# A nanobody against the single-stranded DNA-binding protein of Enterococcus plantarum

The surface covered by this nanobody comprised a strand of the target, a helix, and the loops adjoining them. It offered a mixture of hydrophobic side chains, charged groups and exposed backbone. The target was the single-stranded DNA-binding protein of Enterococcus plantarum, possibly represented by just one domain.

Target sequence: MERGSLMNADNLVVLNGRLTKEVDLRYSQNGNAVAKFTVAVSRSRKEQDGSRKADFHNCIAFLKTAEIIADHFIKGSMIGIVGELQDNNYEKDGVKHYNKQIVVDTFGFRESRASSDN

Starting nanobody: QVQLVESVGGLVQPGDSLRLSCAASGPGFNRLSIAWFRQVPGKEREFVSHITPTGYIKYADSVEGRFTISRDSAKRTVYLQMNTLAPEDTAAYYCAAGPGVRLRRQPGSSEASWGQGTLVTVSS

The predicted pose of the binder on its target:
């Protein structure tokens, strides 16, 4: 796991889970990288049928972190995330959307195998 | 939509070097990764290399150490310097533009723009 020295002690999120889809890596007009992805985290409690429910967490990463995540992780990959929870509110077609996202500070590999190529 | 034009390839001997360029026109170059692929007739296109807008680079194992990709934003051009060429490098070389690193994994994406290709022949 990459070390971070400026984590926000008042707002800390740690996730370990699986990517639900391919990482959406885009570049701004200035060439700055932004990656958006969703991490599914299984709950510890089992349901009556023996399955576990999952929670889905929207994550955003920037710059070098965004590029490395997009290059090394594919749908279904295990990933560890350390970051902070932030508002992700916006208005579209006159409708206000009140959402949250996790801004990634650091990440870690949780599988022993290398990322596969297509 | 961005349009891509590859430089003229060529016929070279084993051990020679050749430099290809991929010139981009149209909007959005600063937001696009550029990749090189190659194709031998009868085979699927093979990833060669990509470079992102920030200079994040990936090479196929078969060319790493011999090929170098670079990007000149002022000229809106990406270069592939191919050193120590061998007969197995003979192929049609294509440049492609697309978002992020998706081109390497999903070259058939509708978000990809492709050049017309250029032939590189390394005599056996």
């Amino acid at each position: 796991m990459e070390r971070g020295s400026l984590m926000n002690a008042d707002n800390l999120v740690v996730l370990n889970g699986r990517l639900t889809k391919e990482v959406d890596l885009r570049y701004s007009q200035n060439g700055n990288a932004v990656a958006k992805f969703t991490v599914a985290v299984s709950r510890s409690r089992k349901e009556q049928d023996g399955s576990r429910k999952a929670d889905f967490h929207n994550c955003i990463a920037f710059l070098k972190t965004a590029e490395i995540i997009a290059d090394h992780f594919i749908k279904g990959s295990m990933i560890g995330i350390v970051g902070e929870l932030q508002d992700n509110n916006y208005e579209k077609d006159g409708v206000k959307h009140y959402n949250k996202q996790i801004v990634v500070d650091t990440f870690g590999f949780r599988e022993s195998r290398a990322s596969s190529d297509n | 939509q961005v349009q891509l034009v590859e430089s003229v390839g060529g016929l070279v001997q084993p051990g020679d070097s050749l430099r290809l360029s991929c010139a981009a026109s149209g909007p959005g170059f600063n937001r696009l990764s550029i990749a090189w692929f190659r194709q031998v007739p009868g085979k699927e296109r093979e990833f060669v290399s990509h470079i992102t807008p920030t200079g994040y680079i990936k090479y196929a194992d078969s060319v790493e150490g011999r090929f170098t990709i670079s990007r000149d934003s002022a000229k809106r051009t990406v270069y592939l310097q191919m050193n120590t060429l061998a007969p197995e490098d003979t192929a049609a070389y294509y440049c492609a533009a697309g978002p992020g690193v998706r081109l390497r994994r999903q070259p058939g994406s509708s978000e990809a723009s492709w050049g017309q290709g250029t032939l590189v022949t390394v005599s056996s």

All structures and binding changes described here were computed, and none was measured. Residues are numbered sequentially along each chain, without an antibody numbering scheme.

In the starting model, the nanobody's CDR1 lay against target Y27, S28 and Q29. CDR2 bridged the strand's Y27 and the helix's E67 and D71, while CDR3 reached D24, R26, A70, D71 and I74 of the target. Each variant was built from, and compared with, the best design up to that point, called the incumbent.

## The strand and its flanking loops

With R102A, in CDR3, computed binding went up. The arginine had formed a salt bridge with target D24, but it also sat close to the like charge of target R26. Alanine gave up both and only grazed target E22, while binder V101 gained a contact with target L25. Relief of the repulsion, together with closer packing next door, probably outweighed the lost salt bridge. The mutation was kept.

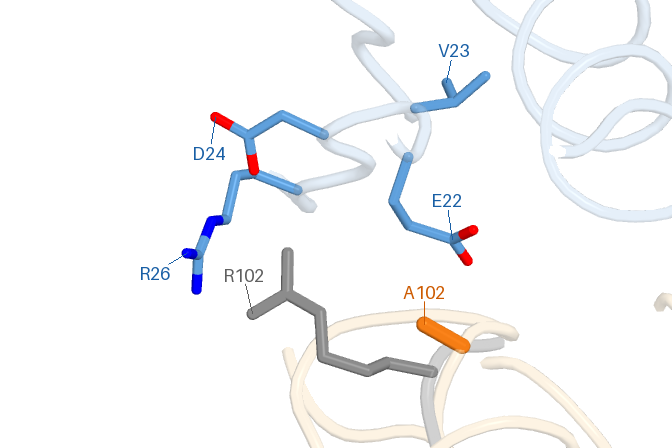
R102A beside target E22, D24 and R26, with the old side chain in gray, the new one in orange and target residues in blue. Each close-up shows one of several predicted models, with close polar atoms joined by dashes; the text goes by what most predictions agree on, which may be fewer bonds.

The pair R31I in CDR1 and T54S in CDR2 was predicted to strengthen binding. Isoleucine rested against target Y27, S28 and Q29, as arginine had, and a branched hydrocarbon may suit that aromatic neighborhood better than a long, charged side chain. Serine kept threonine's hydrogen bond to target E67 but no longer leaned on Y27. The share of each mutation could not be separated, and both entered the incumbent.

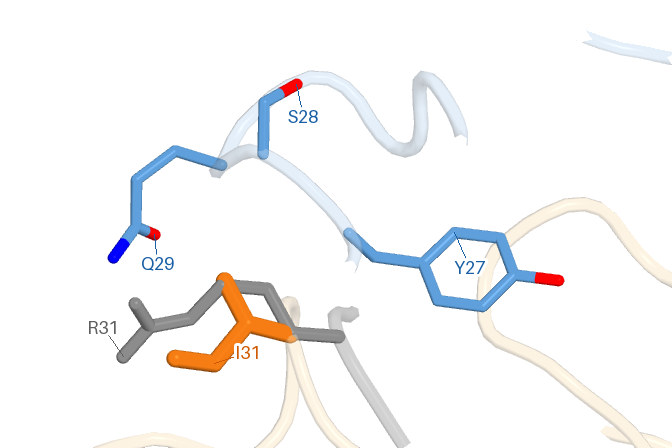
R31I next to target Y27, S28 and Q29.

## CDR2 between strand and helix

When T52S in CDR2 was combined with E111N in CDR3, the modelled interface deteriorated sharply. In the incumbent, T52 lay against target Y27 and hydrogen-bonded to both it and E67. Serine retained the packing and the bond to E67, but lost the bond to Y27. Asparagine at 111 made no lasting contact where glutamate had paired with target R26, and binder V101 lost its contact with L25. The grip on the strand seemed to have loosened in several places, though neither mutation could be blamed alone. The incumbent stayed.

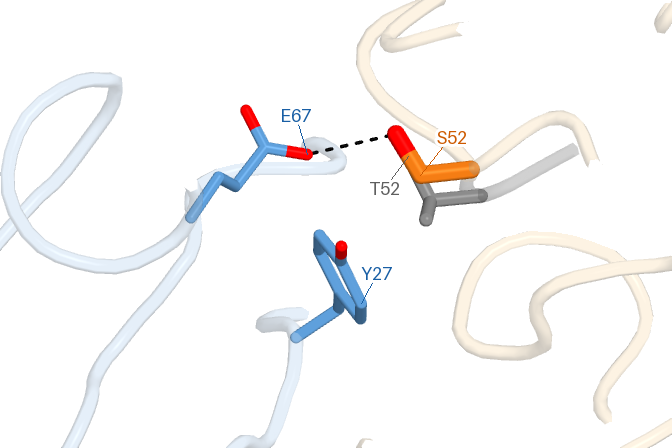
T52S with target Y27 and E67.

T52N and Y56H, both in CDR2, gave what was expected to be a much weaker binder. The variant could not be placed reliably on the target, so its contacts were unknown. The mutations had removed the threonine that linked target Y27 to E67, and the tyrosine that lay across target E67 and D71 and hydrogen-bonded to the latter. Asparagine and histidine are also polar, but their different shapes may have been unable to reproduce that geometry. Neither was retained.

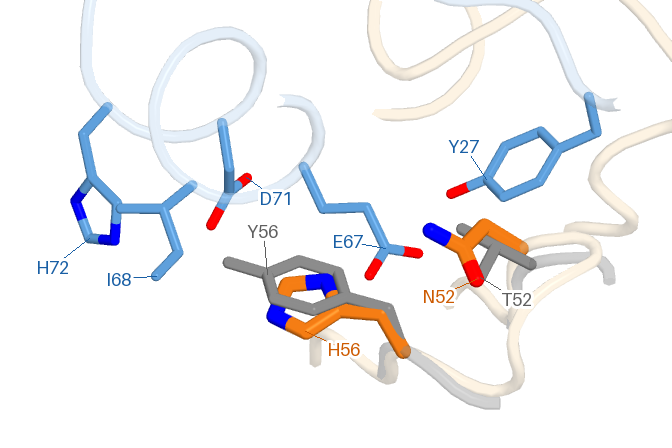
T52N and Y56H, laid onto the incumbent's pose, near target Y27, E67, D71 and H72.

Y56E on its own was predicted to destabilize the complex severely, and was discarded. No dependable binding arrangement emerged. The mutation removed the ring that covered target E67 and D71 and the hydroxyl that bonded to D71. It would also have brought a negative charge up against these acidic residues, making repulsion a likely part of the explanation.

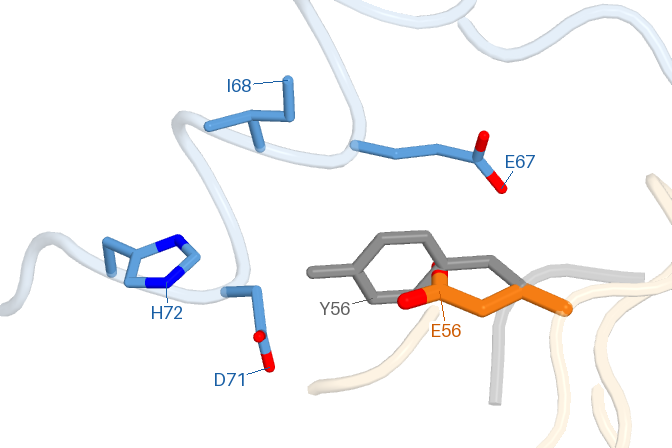
Y56E beside target E67, I68, D71 and H72.

Computed binding also fell steeply with Y56D, leaving the incumbent unchanged. Again the model settled on no trustworthy placement. Aspartate carries the same charge as glutamate on a shorter side chain and supplies none of tyrosine's flat surface. Together, the two acidic variants suggested that this face of the helix needed the ring, rejected a negative charge, or both.

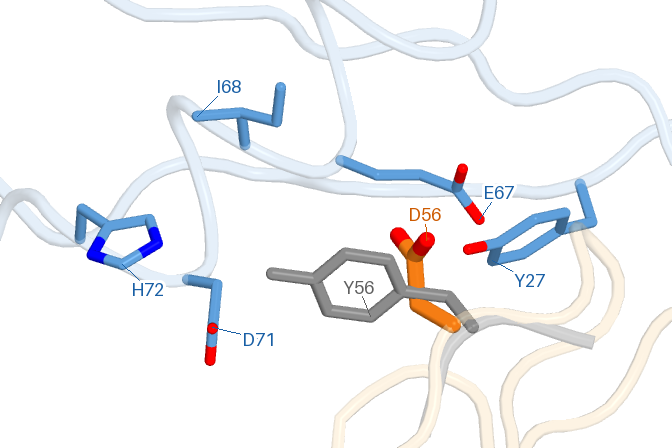
Y56D, laid onto the incumbent's pose, with target Y27, E67, D71 and H72.

## CDR3 against L25 and A70

The CDR3 mutation V101L was predicted to stabilize the complex. Valine had touched target L25 and A70, and the longer leucine kept those contacts while extending to D71. Elsewhere, binder R104 lost a hydrogen bond to the backbone of target D71, and binder R105 lost a salt bridge with target E22. Fuller hydrophobic packing between strand and helix apparently counted for more than these polar interactions. This variant became the incumbent.

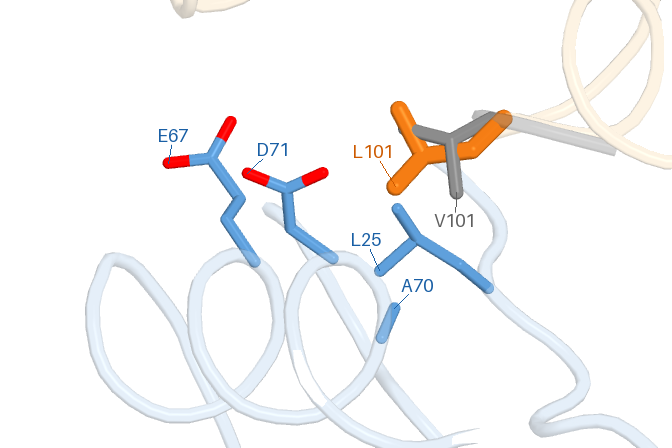
V101L among target L25, E67, A70 and D71.

Combining I31T in CDR1 with L101A in CDR3 was predicted to weaken binding greatly. Threonine touched only target Q29, giving up Y27 and S28, and alanine reached only target A70. The hydrogen bond from binder T52 to target Y27 disappeared, as did a backbone hydrogen bond between binder G100 and target L25. Binder R105 regained its salt bridge with E22, but this evidently did not compensate. Either smaller side chain could have contributed to the loss, and both mutations were dropped.

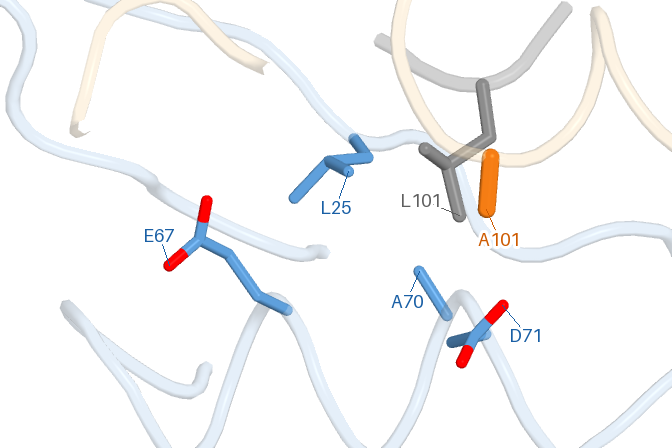
L101A with target L25, E67, A70 and D71.

G100E, in the same CDR3 segment, caused a large drop in computed binding and was not adopted. The glycine had paired backbone to backbone with target L25, whereas the variant had no reliable position on the target. Such pairing requires close approach, which glycine permits because it lacks a side chain and can take unusual backbone angles. Glutamate may have crowded the strand or distorted the loop.

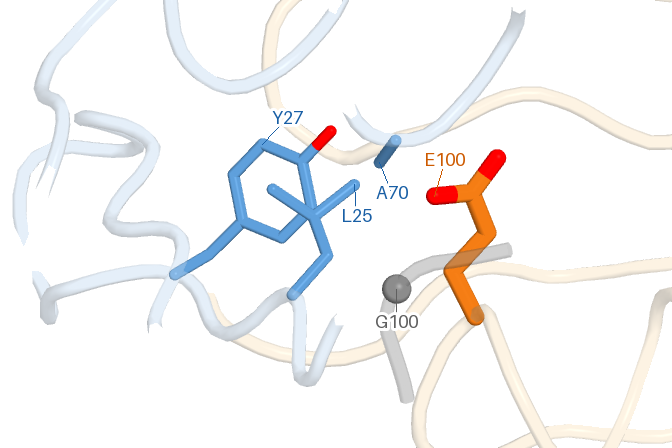
G100E near target L25, Y27 and A70.

## The CDR2 turn beside Y27

The modelled interface deteriorated badly with S54Y. Serine had supplied a compact hydrogen bond to target E67, and with tyrosine the complex could not be modelled with confidence. Both threonine and serine had made that bond, which suggested a site for a small hydroxyl-bearing residue. Tyrosine holds its hydroxyl at the far end of a bulky ring that probably did not fit. Serine remained in place.

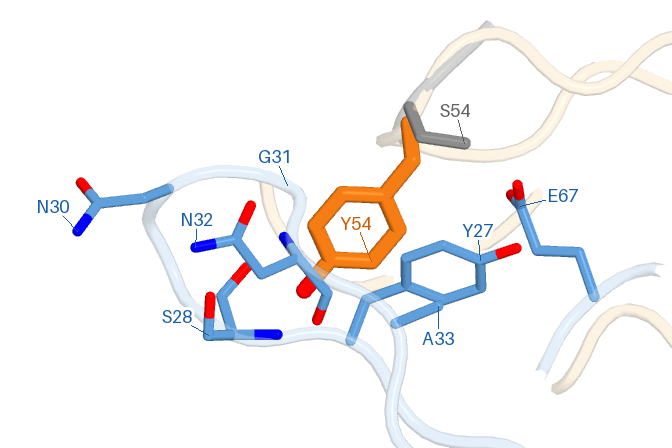
S54Y, laid onto the incumbent's pose, with target Y27, S28, G31 and E67.

A variant carrying P53V and K58H, both in CDR2, was expected to be a far weaker binder. In the incumbent, P53 rested on target Y27 and K58 formed a salt bridge with target D71. The variant's contacts could not be read, because its placement was uncertain. Valine lacks proline's hold on the backbone, and histidine is shorter than lysine and mostly uncharged, so either change was a plausible cause. Both were set aside.

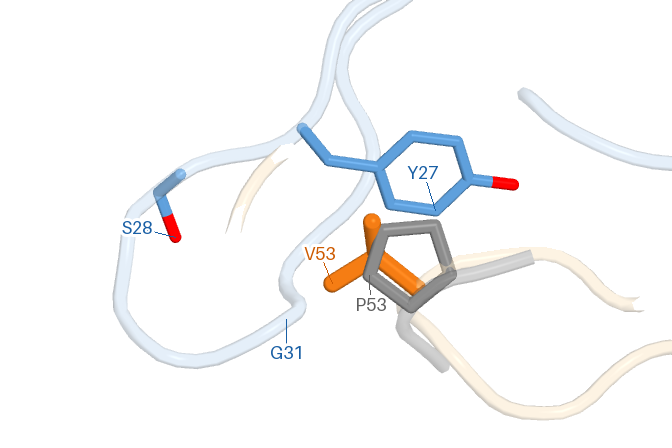
P53V, laid onto the incumbent's pose, near target Y27, S28 and G31.

## The end of the helix and its surroundings

N30K in CDR1 and R105K in CDR3 together raised computed binding. Binder position 30 merely brushed target S28 and Q29 with either side chain. At 105, arginine had hydrogen-bonded to the backbone of target A70 and D71, and lysine added the backbone of F73. Binder Q106 also came to rest against target E22. A compact ammonium group is well suited to the carbonyls exposed at the end of a helix, so the contacts pointed toward R105K, although it was not tested alone. Both mutations were carried forward.

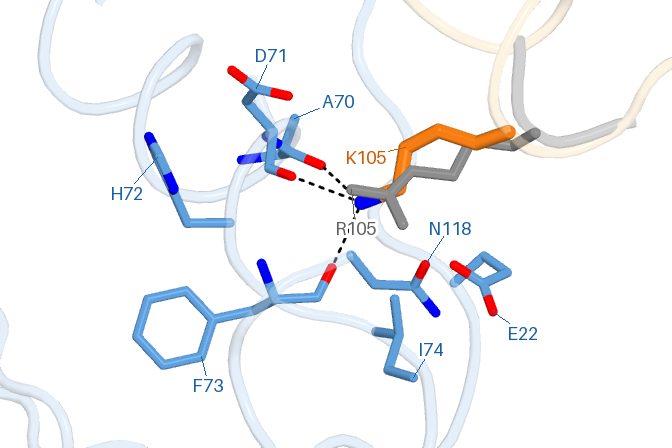
R105K with target E22, A70, D71, F73 and I74.

Y56F in CDR2 with R104H in CDR3 was predicted to destabilize the complex substantially. Phenylalanine still covered target E67 and D71 but had no hydroxyl to bond to D71. Histidine made no persistent contact in place of arginine's salt bridge with that same aspartate, and binder T52 lost its hydrogen bond to E67. Aromatic packing thus appeared insufficient once these polar links to the helix were gone, although the cost of each mutation was unresolved. The incumbent stood.

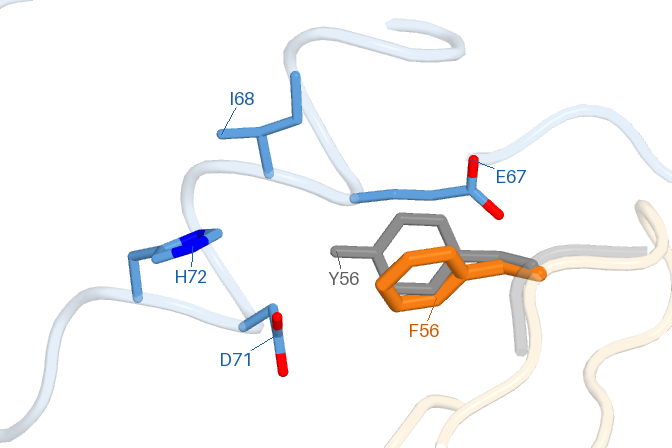
Y56F against target E67, I68, D71 and H72.

Computed binding went down markedly when the reversion K30N was paired with L101A. Binder position 30 remained at the fringe of target S28 and Q29. Alanine at 101 scarcely reached target L25, where leucine had spanned L25, A70 and D71. Binder K105 gained a salt bridge with target E22 but lost its bond to the D71 backbone, and binder Q106 left E22. The lost leucine packing seemed the likelier cause, and the variant was rejected.

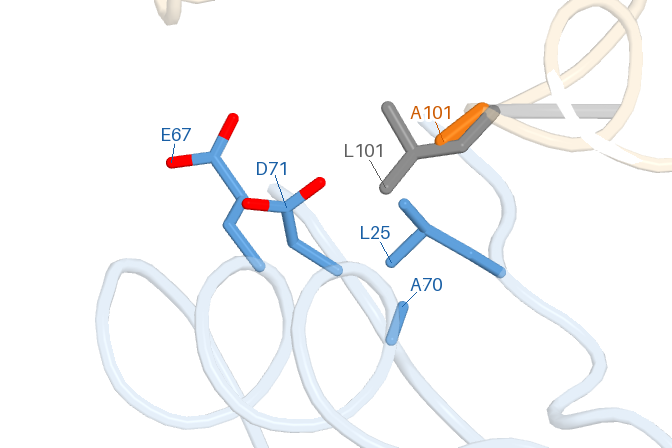
L101A beside target L25, A70 and D71.

L101A together with Q106N, both in CDR3, was predicted to weaken binding considerably and was not kept. Alanine again made only marginal contact with target L25, and the shorter asparagine lost glutamine's steady contact with target E22. Binder R104 recovered its hydrogen bond to the D71 backbone without rescuing the variant. L101A never appeared alone, but its large predicted losses with three different partners, set beside the gain from V101L, argued that this position needed hydrophobic bulk.

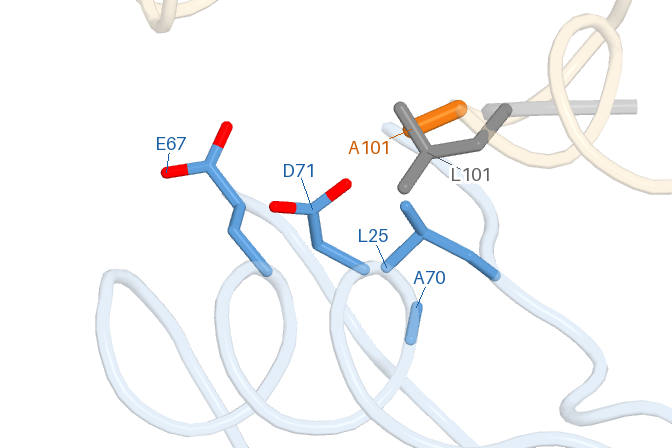
L101A in the setting of target L25, E67, A70 and D71.

## The interface as a whole

The best design carried N30K, R31I, T54S, V101L, R102A and R105K. Its interface was modelled with confidence, and it was expected to be a much stronger binder than the starting nanobody.

Final nanobody: QVQLVESVGGLVQPGDSLRLSCAASGPGFKILSIAWFRQVPGKEREFVSHITPSGYIKYADSVEGRFTISRDSAKRTVYLQMNTLAPEDTAAYYCAAGPGLALRKQPGSSEASWGQGTLVTVSS

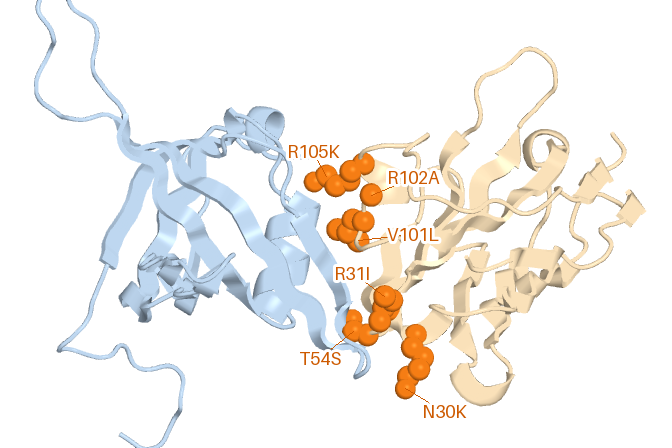
The final complex, with the target in pale blue, the nanobody in pale orange and the side chains that differ from the start as orange spheres.

The predictions favored a binder that held strand and helix together. The clearest preferences, from single mutations, were leucine at binder position 101 between target L25 and A70, glycine at 100 against the L25 backbone, a small hydroxyl-bearing residue at 54 for target E67, and tyrosine at 56 across E67 and D71. Alanine was preferred to arginine at 102, near target R26.

Evidence from paired mutations was less direct. It supported binder I31, T52 and P53 around target Y27, an acid at 111 opposite target R26, and glutamine at 106 against target E22. It also supported basic residues at 58 and 104 near target D71, and lysine at 105 for the backbone at the end of the helix.

The predictions disfavored acids at binder positions 56 and 100, a bulky ring at 54 and a small side chain at 101. They also argued against preserving a peripheral salt bridge, to target D24 or E22, at the expense of close packing between strand and helix.